# Substitutions in an antibody Fv against a bacterial cyclase

The target was a bacterial cyclase: MPVMMVKHKVADFKQWKEVFDSMNETRRGYGWTAHEVYQDAGDPNTVTIVNHMKDIQRAKEYGTSDVLRSGMAKAGVVSAPEILFLNDAEFKEY

The starting Fv, with heavy (H:) and light (L:) chains each numbered sequentially: VH: EVQLVESGGGLVQPGGSLRLSCAASGFTFDDYWIHWVRQAPGKGLEWVASIHPGDDSTYYADSVKGRFTISADTSKNTAYLQMNSLRAEDTAVYYCARRSDDSYTPGFAYWGQGTLVTVSS VL: DIQMTQSPSSLSASVGDRVTITCRASQSDVLGVAWYQQKPGKAPKLLIYSDSTLASGVPSRFSGSRSGTDFTLTISSLQPEDFATYYCQQDNGWDITFGQGTKVEIK

Modelled complex:
């Protein structure tokens, strides 16, 4: 199952999260299935999102879409994203 | 029949200012990002700035931040590039551009003819 | 910012030749690459988007591919109208950068 990890800085986490959540249906339409949101332990406005998707090509299309570009501007994203495309290797509970 | 027409280019001295216009027609202006891309003589393409006229969201290349301001007037279907503190390296043909009608299609399918800005003493 | 390094900067080729142009991204977080053709005095024309998808009306002799951070435009059999300058463009959802261009000349 492919995963896209995105890290960027936002102006204000709460406001960012409202806009991010408002786009849940849009993400579902592009084939996204789940997300995980993490705040940096030392800076709550540095956000890492782990995105789960059906199709990596559709994810890249969303990532370059005008709808996401406008969403990031409205949400107050203030740094260039760091982006990784990853595959599952292991999940293990202790 | 998407059309983009740039205007406002000309000769200006270093340190001067100039405002470029991108008149748009054939589409709902408020719904599409407008991009400025420049090309210095004999050189390649460089993205400059972008605006979404419907909500005034903007992005700037690092090379122009603080000197250039992009704006739009939705009543005139026109985007503007206000260029201040101009330098010789800003000499270029300035194009405005738009993506295809499908928001899923990256890359610029529509371009204007370009307008020349010459910064020379 | 992600730099796109195009190679070669120029090449000479004959009609019928297979031509390959490469862009290399400085980082792996490029989401998509577009390719443009530009003739003197004209605006660029979109050829390829999303690494490998042909734009509407573009002949099938043009193709694009990706391997890691290397992106390739191929012209399978060069035609007289293909002598032009070619640019790659990356998009990472935040900013847009172009390669420096590859001039394809006759001979």
């Amino acid at each position: 199952m492919p995963v896209m990890m995105v890290k960027h800085k936002v102006a204000d986490f709460k406001q960012w999260k409202e806009v991010f959540d408002s786009m849940n249906e849009t993400r579902r339409g592009y084939g996204w299935t789940a997300h995980e949101v993490y705040q940096d332990a030392g800076d709550p406005n540095t956000v890492t999102i782990v995105n789960h998707m059906k199709d990596i090509q559709r994810a890249k299309e969303y990532g370059t879409s005008d709808v996401l570009r406008s969403g990031m501007a409205k949400a107050g994203v203030v740094s260039a994203p760091e982006i990784l495309f990853l595959n599952d290797a292991e999940f293990k509970e202790y | 029949e998407v059309q983009l027409v740039e205007s406002g280019g000309g000769l200006v001295q270093p340190g001067g200012s100039l405002r470029l216009s991108c008149a748009a027609s054939g589409f709902t202006f408020d719904d599409y990002w407008i991009h400025w891309v420049r090309q210095a003589p004999g050189k390649g393409l460089e993205w400059v700035a972008s605006i979404h006229p419907g909500d005034d969201s903007t992005y700037y290349a690092d090379s122009v931040k603080g000197r250039f301001t992009i704006s739009a007037d939705t009543s005139k279907n026109t985007a503007y590039l206000q260029m201040n503190s101009l330098r010789a390296e800003d000499t270029a043909v300035y194009y405005c551009a738009r993506r295809s009608d499908d928001s899923y299609t990256p890359g610029f399918a529509y371009w204007g003819q370009g307008t020349l800005v010459t910064v020379s003493s | 910012d992600i730099q796109m390094t195009q190679s070669p900067s120029s090449l000479s080729a004959s009609v019928g030749d297979r031509v390959t142009i490469t862009c290399r991204a400085s980082q792996s977080d490029v989401l998509g690459v577009a390719w443009y053709q530009q003739k003197p005095g004209k605006a660029p024309k979109l050829l390829i988007y999303s690494d490998s998808t042909l734009a509407s009306g573009v002949p099938s002799r043009f193709s694009g591919s990706r391997s890691g951070t290397d992106f390739t435009l191929t012209i399978s059999s060069l035609q007289p109208e293909d002598f032009a300058t070619y640019y790659c463009q990356q998009d990472n959802g935040w900013d847009i950068t172009f390669g420096q261009g590859t001039k394809v000349e006759i001979k």

All structures and outcomes here are computed predictions, not experimental measurements.

## 1. H:R99->K

The substitution H:R99->K, in CDR-H3, decreased predicted affinity. Lysine kept arginine's hydrogen bond to the backbone of target T64 but lost the salt bridge with D66 (unprefixed residues are the target's). Positive charge alone was apparently not enough, perhaps because arginine's longer, forked side chain could reach both partners.

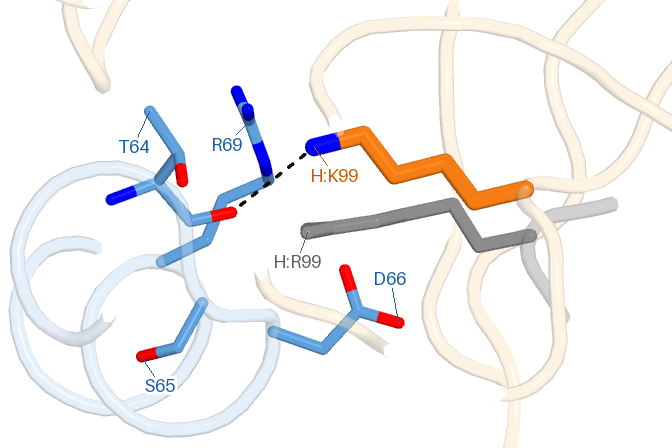
H:R99->K near T64, D66 and R69, with the old side chain gray, the new one orange and target residues blue. Throughout, dashed lines are the polar contacts of just the one model drawn; the description keeps to bonds found in a majority of the models.

## 2. H/L interface with the target: L:W94->I

With L:W94->I in CDR-L3, predicted affinity decreased sharply. Tryptophan had lain along the target loop from V77 to P81, whereas the mutant could not be placed reliably on the target. A small, branched side chain probably could not replace that broad ring surface.

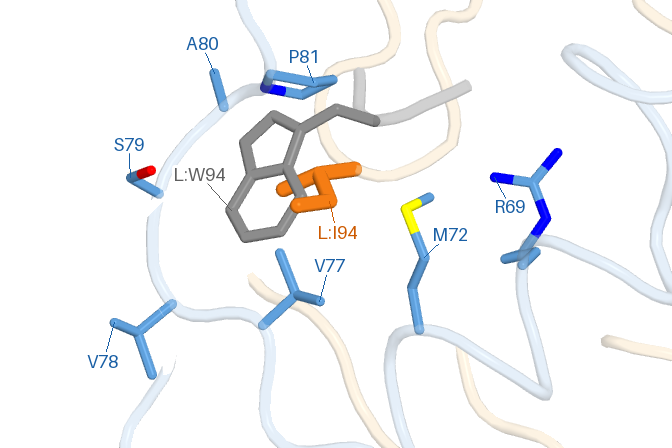
L:W94->I beside the V77 to P81 loop.

## 3. L:G32->L

L:G32->L, in CDR-L1, was computed to be strongly favorable. Glycine had made no lasting contact, while leucine rested against K60, E61 and T64, probably filling empty space beside their nonpolar carbons.

New hydrogen bonds also linked H:D55 to S70, the H:S103 backbone to that of D66, and the H:Y104 backbone to T64, although H:Y104 left Y30. This mutant became the best design so far.

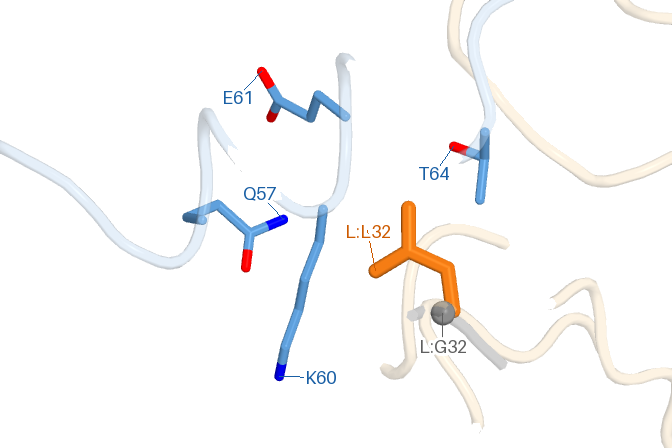
L:G32->L near Q57, K60, E61 and T64.

## 4. L:D91->T

A large decrease in predicted affinity followed L:D91->T in CDR-L3. Threonine still touched T64 but could not form aspartate's salt bridge with R69. The hydrogen bonds from H:R99 to T64 and H:S103 to D66 also disappeared, suggesting that the charge pair helped seat the neighboring CDR-H3.

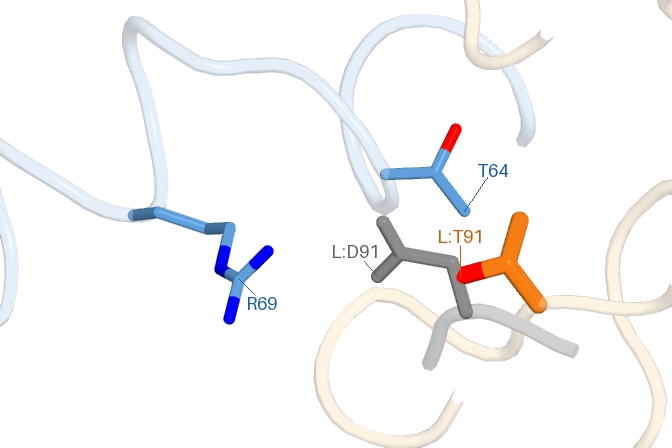
L:D91->T with T64 and R69.

## 5. H:H52->W

In CDR-H2, H:H52->W was computed to be unfavorable. Tryptophan pressed against S70, which histidine had only grazed, but H:Y104 lost its backbone hydrogen bond to T64 and regained contact with Y30. The bulkier ring may have shifted the fit.

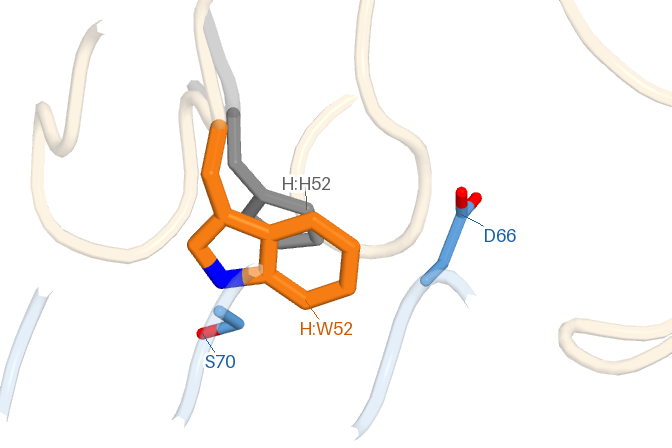
H:H52->W near D66 and S70.

## 6. L:D29->N, L:W94->I and L:D95->S

Combining L:D29->N, L:W94->I and L:D95->S decreased predicted affinity. L:N29 kept the I83 contact and added a hydrogen bond to the P81 backbone, while L:S95, like the aspartate before it, made no stable contact. L:I94 reached only M72 and P81. Given mutant 2, reduced loop coverage was a likely cost, which new contacts from L:N92 and L:G93 did not offset.

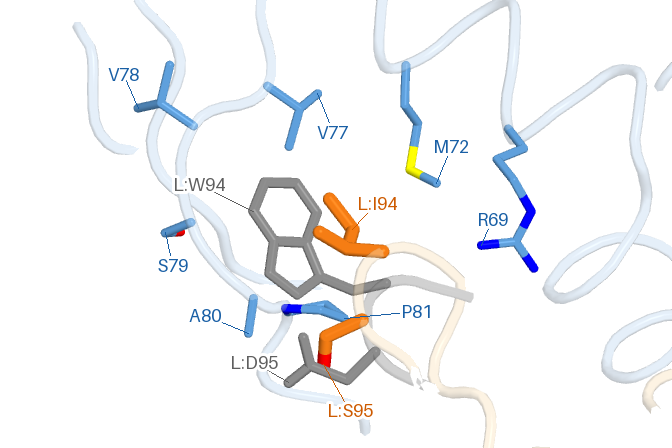
L:W94->I and L:D95->S near M72 and the V77 to P81 loop.

## 7. H:H52->T, L:L32->Y and L:D91->K

Together, H:H52->T, L:L32->Y and L:D91->K were computed to be very unfavorable. No dependable binding arrangement emerged, so the new contacts were unknown. Lysine would put a positive charge where aspartate had paired with R69, and tyrosine might crowd leucine's site, but neither effect was isolated.

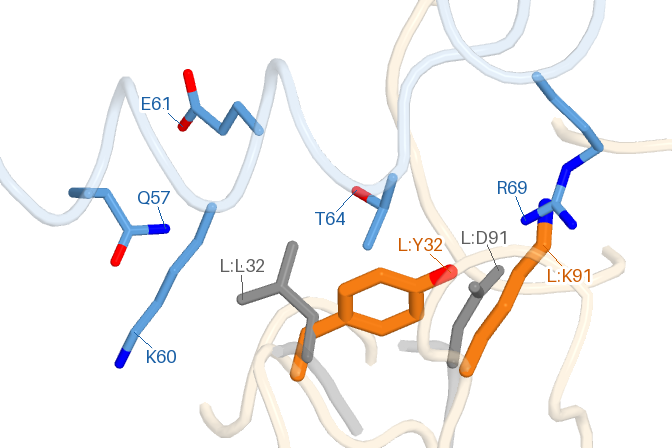
L:L32->Y and L:D91->K, overlaid on the earlier design's pose, near K60, E61, T64 and R69.

## 8. H:W33->K

Predicted affinity decreased steeply with H:W33->K in CDR-H1. Tryptophan had covered D66, R69 and S70, hydrogen bonding to S70 and the D66 backbone. Lysine retained only the D66 contact and brought a like charge near R69. New hydrogen bonds from L:S50 to Q57 and E61 apparently could not make up for the ring.

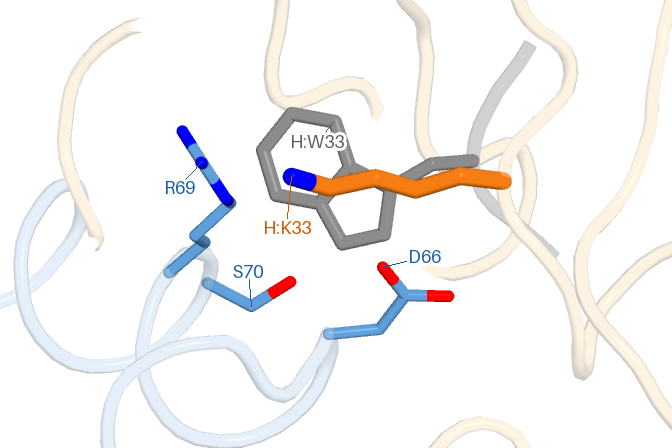
H:W33->K with D66, R69 and S70.

## 9. H:R99->Y, L:L31->W and L:I96->F

The mutant carrying H:R99->Y, L:L31->W and L:I96->F showed a large decrease in predicted affinity. Each aromatic found new partners: H:Y99 met S65 and hydrogen bonded to R69, L:W31 reached M4, and L:F96 leaned on R69. However, the D66 salt bridge was gone, as were the hydrogen bonds from H:D55 and H:Y104. Extra bulk seemed a poor trade for those polar interactions.

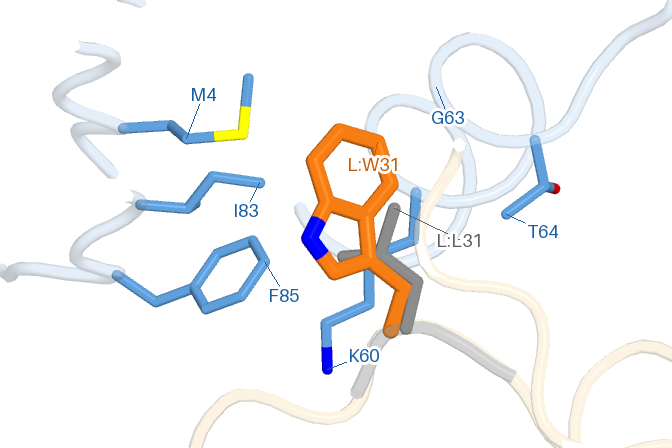
L:L31->W among M4, K60, G63, T64, I83 and F85.

## 10. H:Y104->R

H:Y104->R, in CDR-H3, left predicted affinity essentially unchanged. Tyrosine had contacted E61 and S65, with a backbone hydrogen bond to T64, while arginine merely brushed E61. Those contacts therefore looked dispensable, and the substitution was not kept.

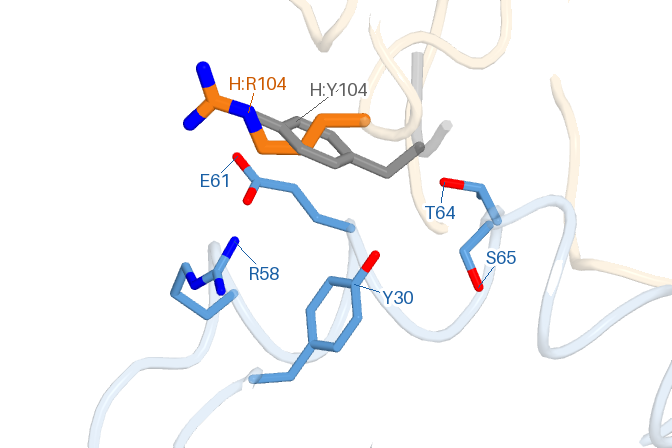
H:Y104->R near E61, T64 and S65.

## 11. H:W33->V, H:S57->W and H:R99->Y

The set H:W33->V, H:S57->W and H:R99->Y was computed to be highly unfavorable. H:V33 and H:Y99 each touched only D66, without the earlier hydrogen bonds or salt bridge. H:W57 settled against R69 and A73 while H:Y59 lost both, suggesting that one ring had displaced another. Any of these changes could have contributed.

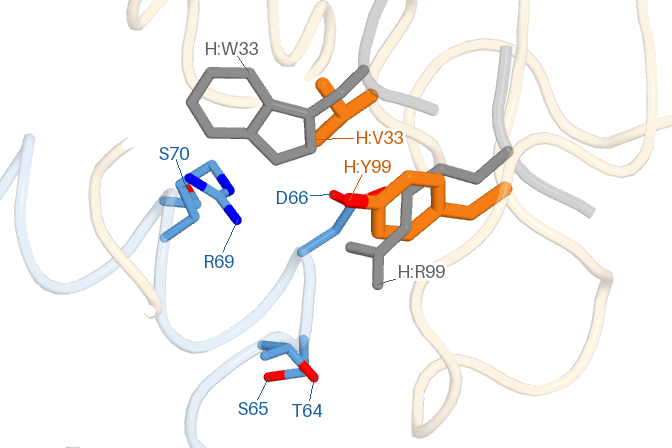
H:R99->Y and H:W33->V near T64, D66, R69 and S70.

## 12. H:H52->Y

The computed effect of H:H52->Y was about neutral. Like histidine, tyrosine only skimmed S70, so a single ring seemed tolerated where the larger tryptophan had carried a cost. Histidine stayed.

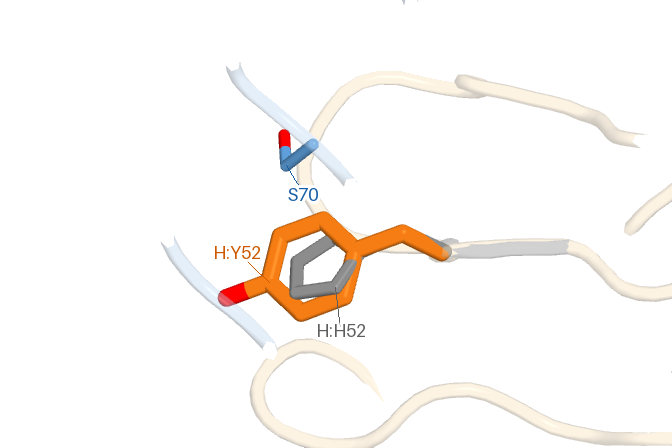
H:H52->Y beside S70.

## 13. H:R99->L, H:Y104->L and L:L31->V

Predicted affinity decreased when H:R99->L, H:Y104->L and L:L31->V were combined. H:L99 touched D66 but offered neither the salt bridge nor the hydrogen bond to T64, and H:L104 traded its earlier partners for Y30. The shorter L:V31 lost G63 and I83. Positions H:99 and L:31 were the likelier causes, since H:104 had already tolerated change.

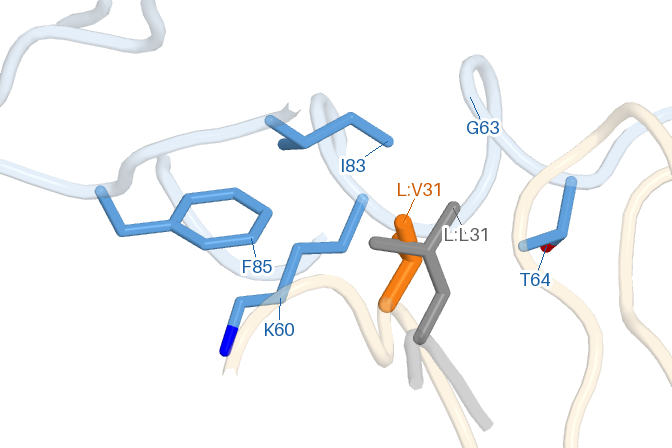
L:L31->V among K60, G63, T64, I83 and F85.

## 14. H:S103->G, H:Y104->K and H:P106->N

Three CDR-H3 substitutions, H:S103->G, H:Y104->K and H:P106->N, together increased predicted affinity. H:G103 preserved the backbone hydrogen bond with D66, and H:N106 lightly touched T64. H:K104 gave up tyrosine's contacts and sat near the like-charged R58, while H:D55 lost its bond to S70.

These contacts did not explain the gain, and no single substitution could be credited. All three were carried forward in the new best design so far.

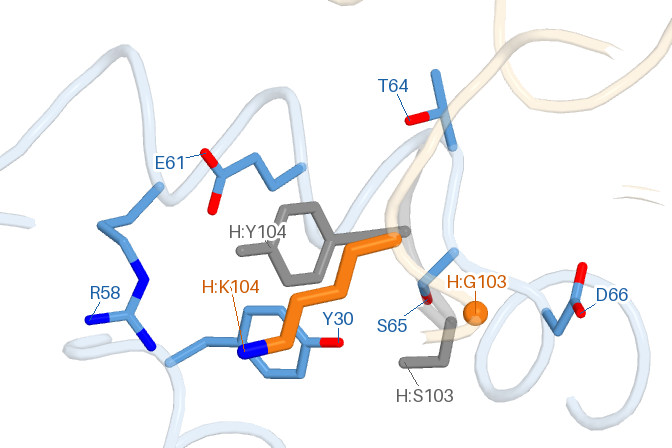
H:Y104->K and H:S103->G near R58, E61, T64, S65 and D66.

## 15. L:L31->M

L:L31->M, in CDR-L1, was computed to be unfavorable. Methionine retained K60, G63, T64 and I83 but missed F85. Leucine's branched tip probably fitted this patch between helix and strand better than a flexible, unbranched chain.

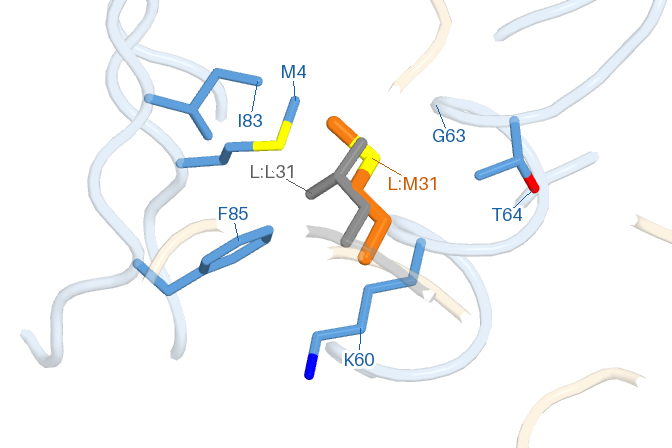
L:L31->M near K60, G63, T64, I83 and F85.

## 16. H:Y59->P, L:D29->S and L:N92->K

Introducing H:Y59->P, L:D29->S and L:N92->K greatly decreased predicted affinity. In CDR-H2, tyrosine had lain against R69 and A73 and hydrogen bonded to their backbones, and proline replaced none of this. L:S29 lost aspartate's hydrogen bond to the I83 backbone. L:K92 gained contact with I83, but L:L31 lost it. Removing the tyrosine plausibly mattered, though it was not tested alone.

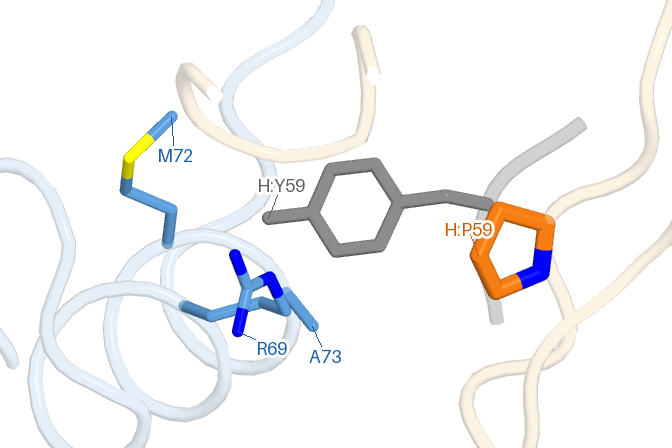
H:Y59->P near R69, M72 and A73.

## 17. H:R99->D

Reversing the charge with H:R99->D decreased predicted affinity. The hydrogen bond to T64 vanished, and the salt bridge with D66 gave way to two neighboring negative charges. This probably outweighed both the recovered bond from H:D55 to S70 and the relief of arginine's repulsion with R69.

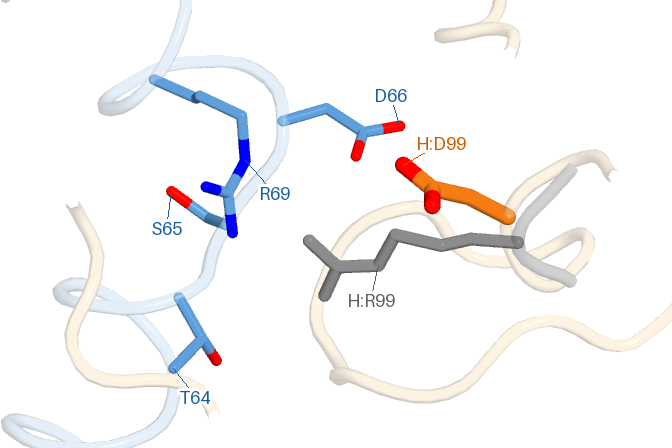
H:R99->D near T64, D66 and R69.

## 18. H:K104->T, L:G93->W and L:W94->Y

The combination of H:K104->T, L:G93->W and L:W94->Y was computed to be unfavorable. H:T104 removed the like charge near R58, and L:W93 reached a broad patch including V6, L68, M72 and I83. L:Y94 hydrogen bonded to the V78 backbone but lost V77 and P81. H:G103 also lost its bond with D66, so accommodating the new tryptophan may have disturbed the existing fit.

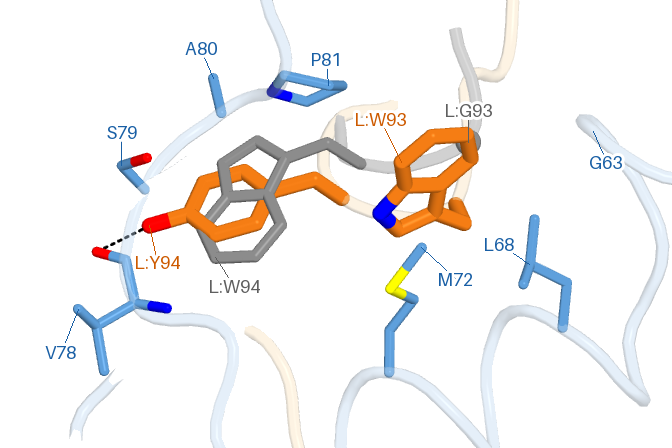
L:W94->Y and L:G93->W near L68, M72 and V78 to P81.

## The final design and what the target wants

Mutant 14 was the best overall, carrying L:G32->L, H:S103->G, H:Y104->K and H:P106->N. Its interface was modelled with confidence, and its predicted affinity was far above that of the starting Fv.

Final sequence: VH: EVQLVESGGGLVQPGGSLRLSCAASGFTFDDYWIHWVRQAPGKGLEWVASIHPGDDSTYYADSVKGRFTISADTSKNTAYLQMNSLRAEDTAVYYCARRSDDGKTNGFAYWGQGTLVTVSS VL: DIQMTQSPSSLSASVGDRVTITCRASQSDVLLVAWYQQKPGKAPKLLIYSDSTLASGVPSRFSGSRSGTDFTLTISSLQPEDFATYYCQQDNGWDITFGQGTKVEIK

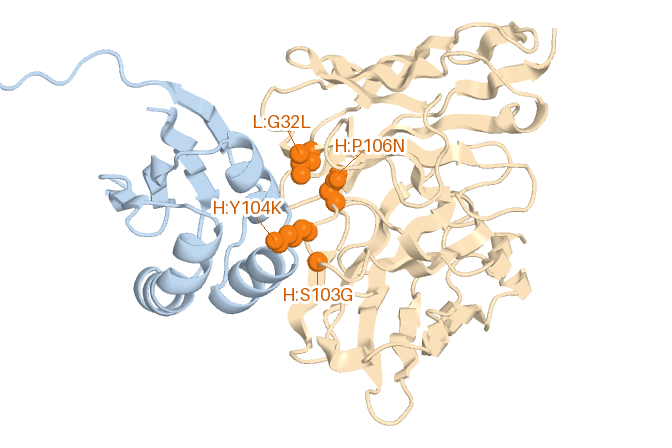
The final complex, with the target pale blue, the binder pale orange and side chains that differ from the start as orange spheres.

The predictions favored tryptophan at H:33 against D66, R69 and S70, and at L:94 along the V77 to P81 loop. They also favored two complementary charge pairs, H:R99 with D66 and L:D91 with R69. Leucine suited both L:31, where it reached I83 and F85, and L:32, where it brought the only gain traced to a single substitution. Tyrosine at H:59 and aspartate at L:29 supplied hydrogen bonds to the target backbone, though neither was tested alone.

H:104 was permissive, and H:52 accepted tyrosine but paid a penalty for tryptophan. The predictions argued against shrinking the anchoring rings, breaking either salt bridge, even with a conservative lysine at H:99, and adding bulky aromatics at the expense of existing hydrogen bonds.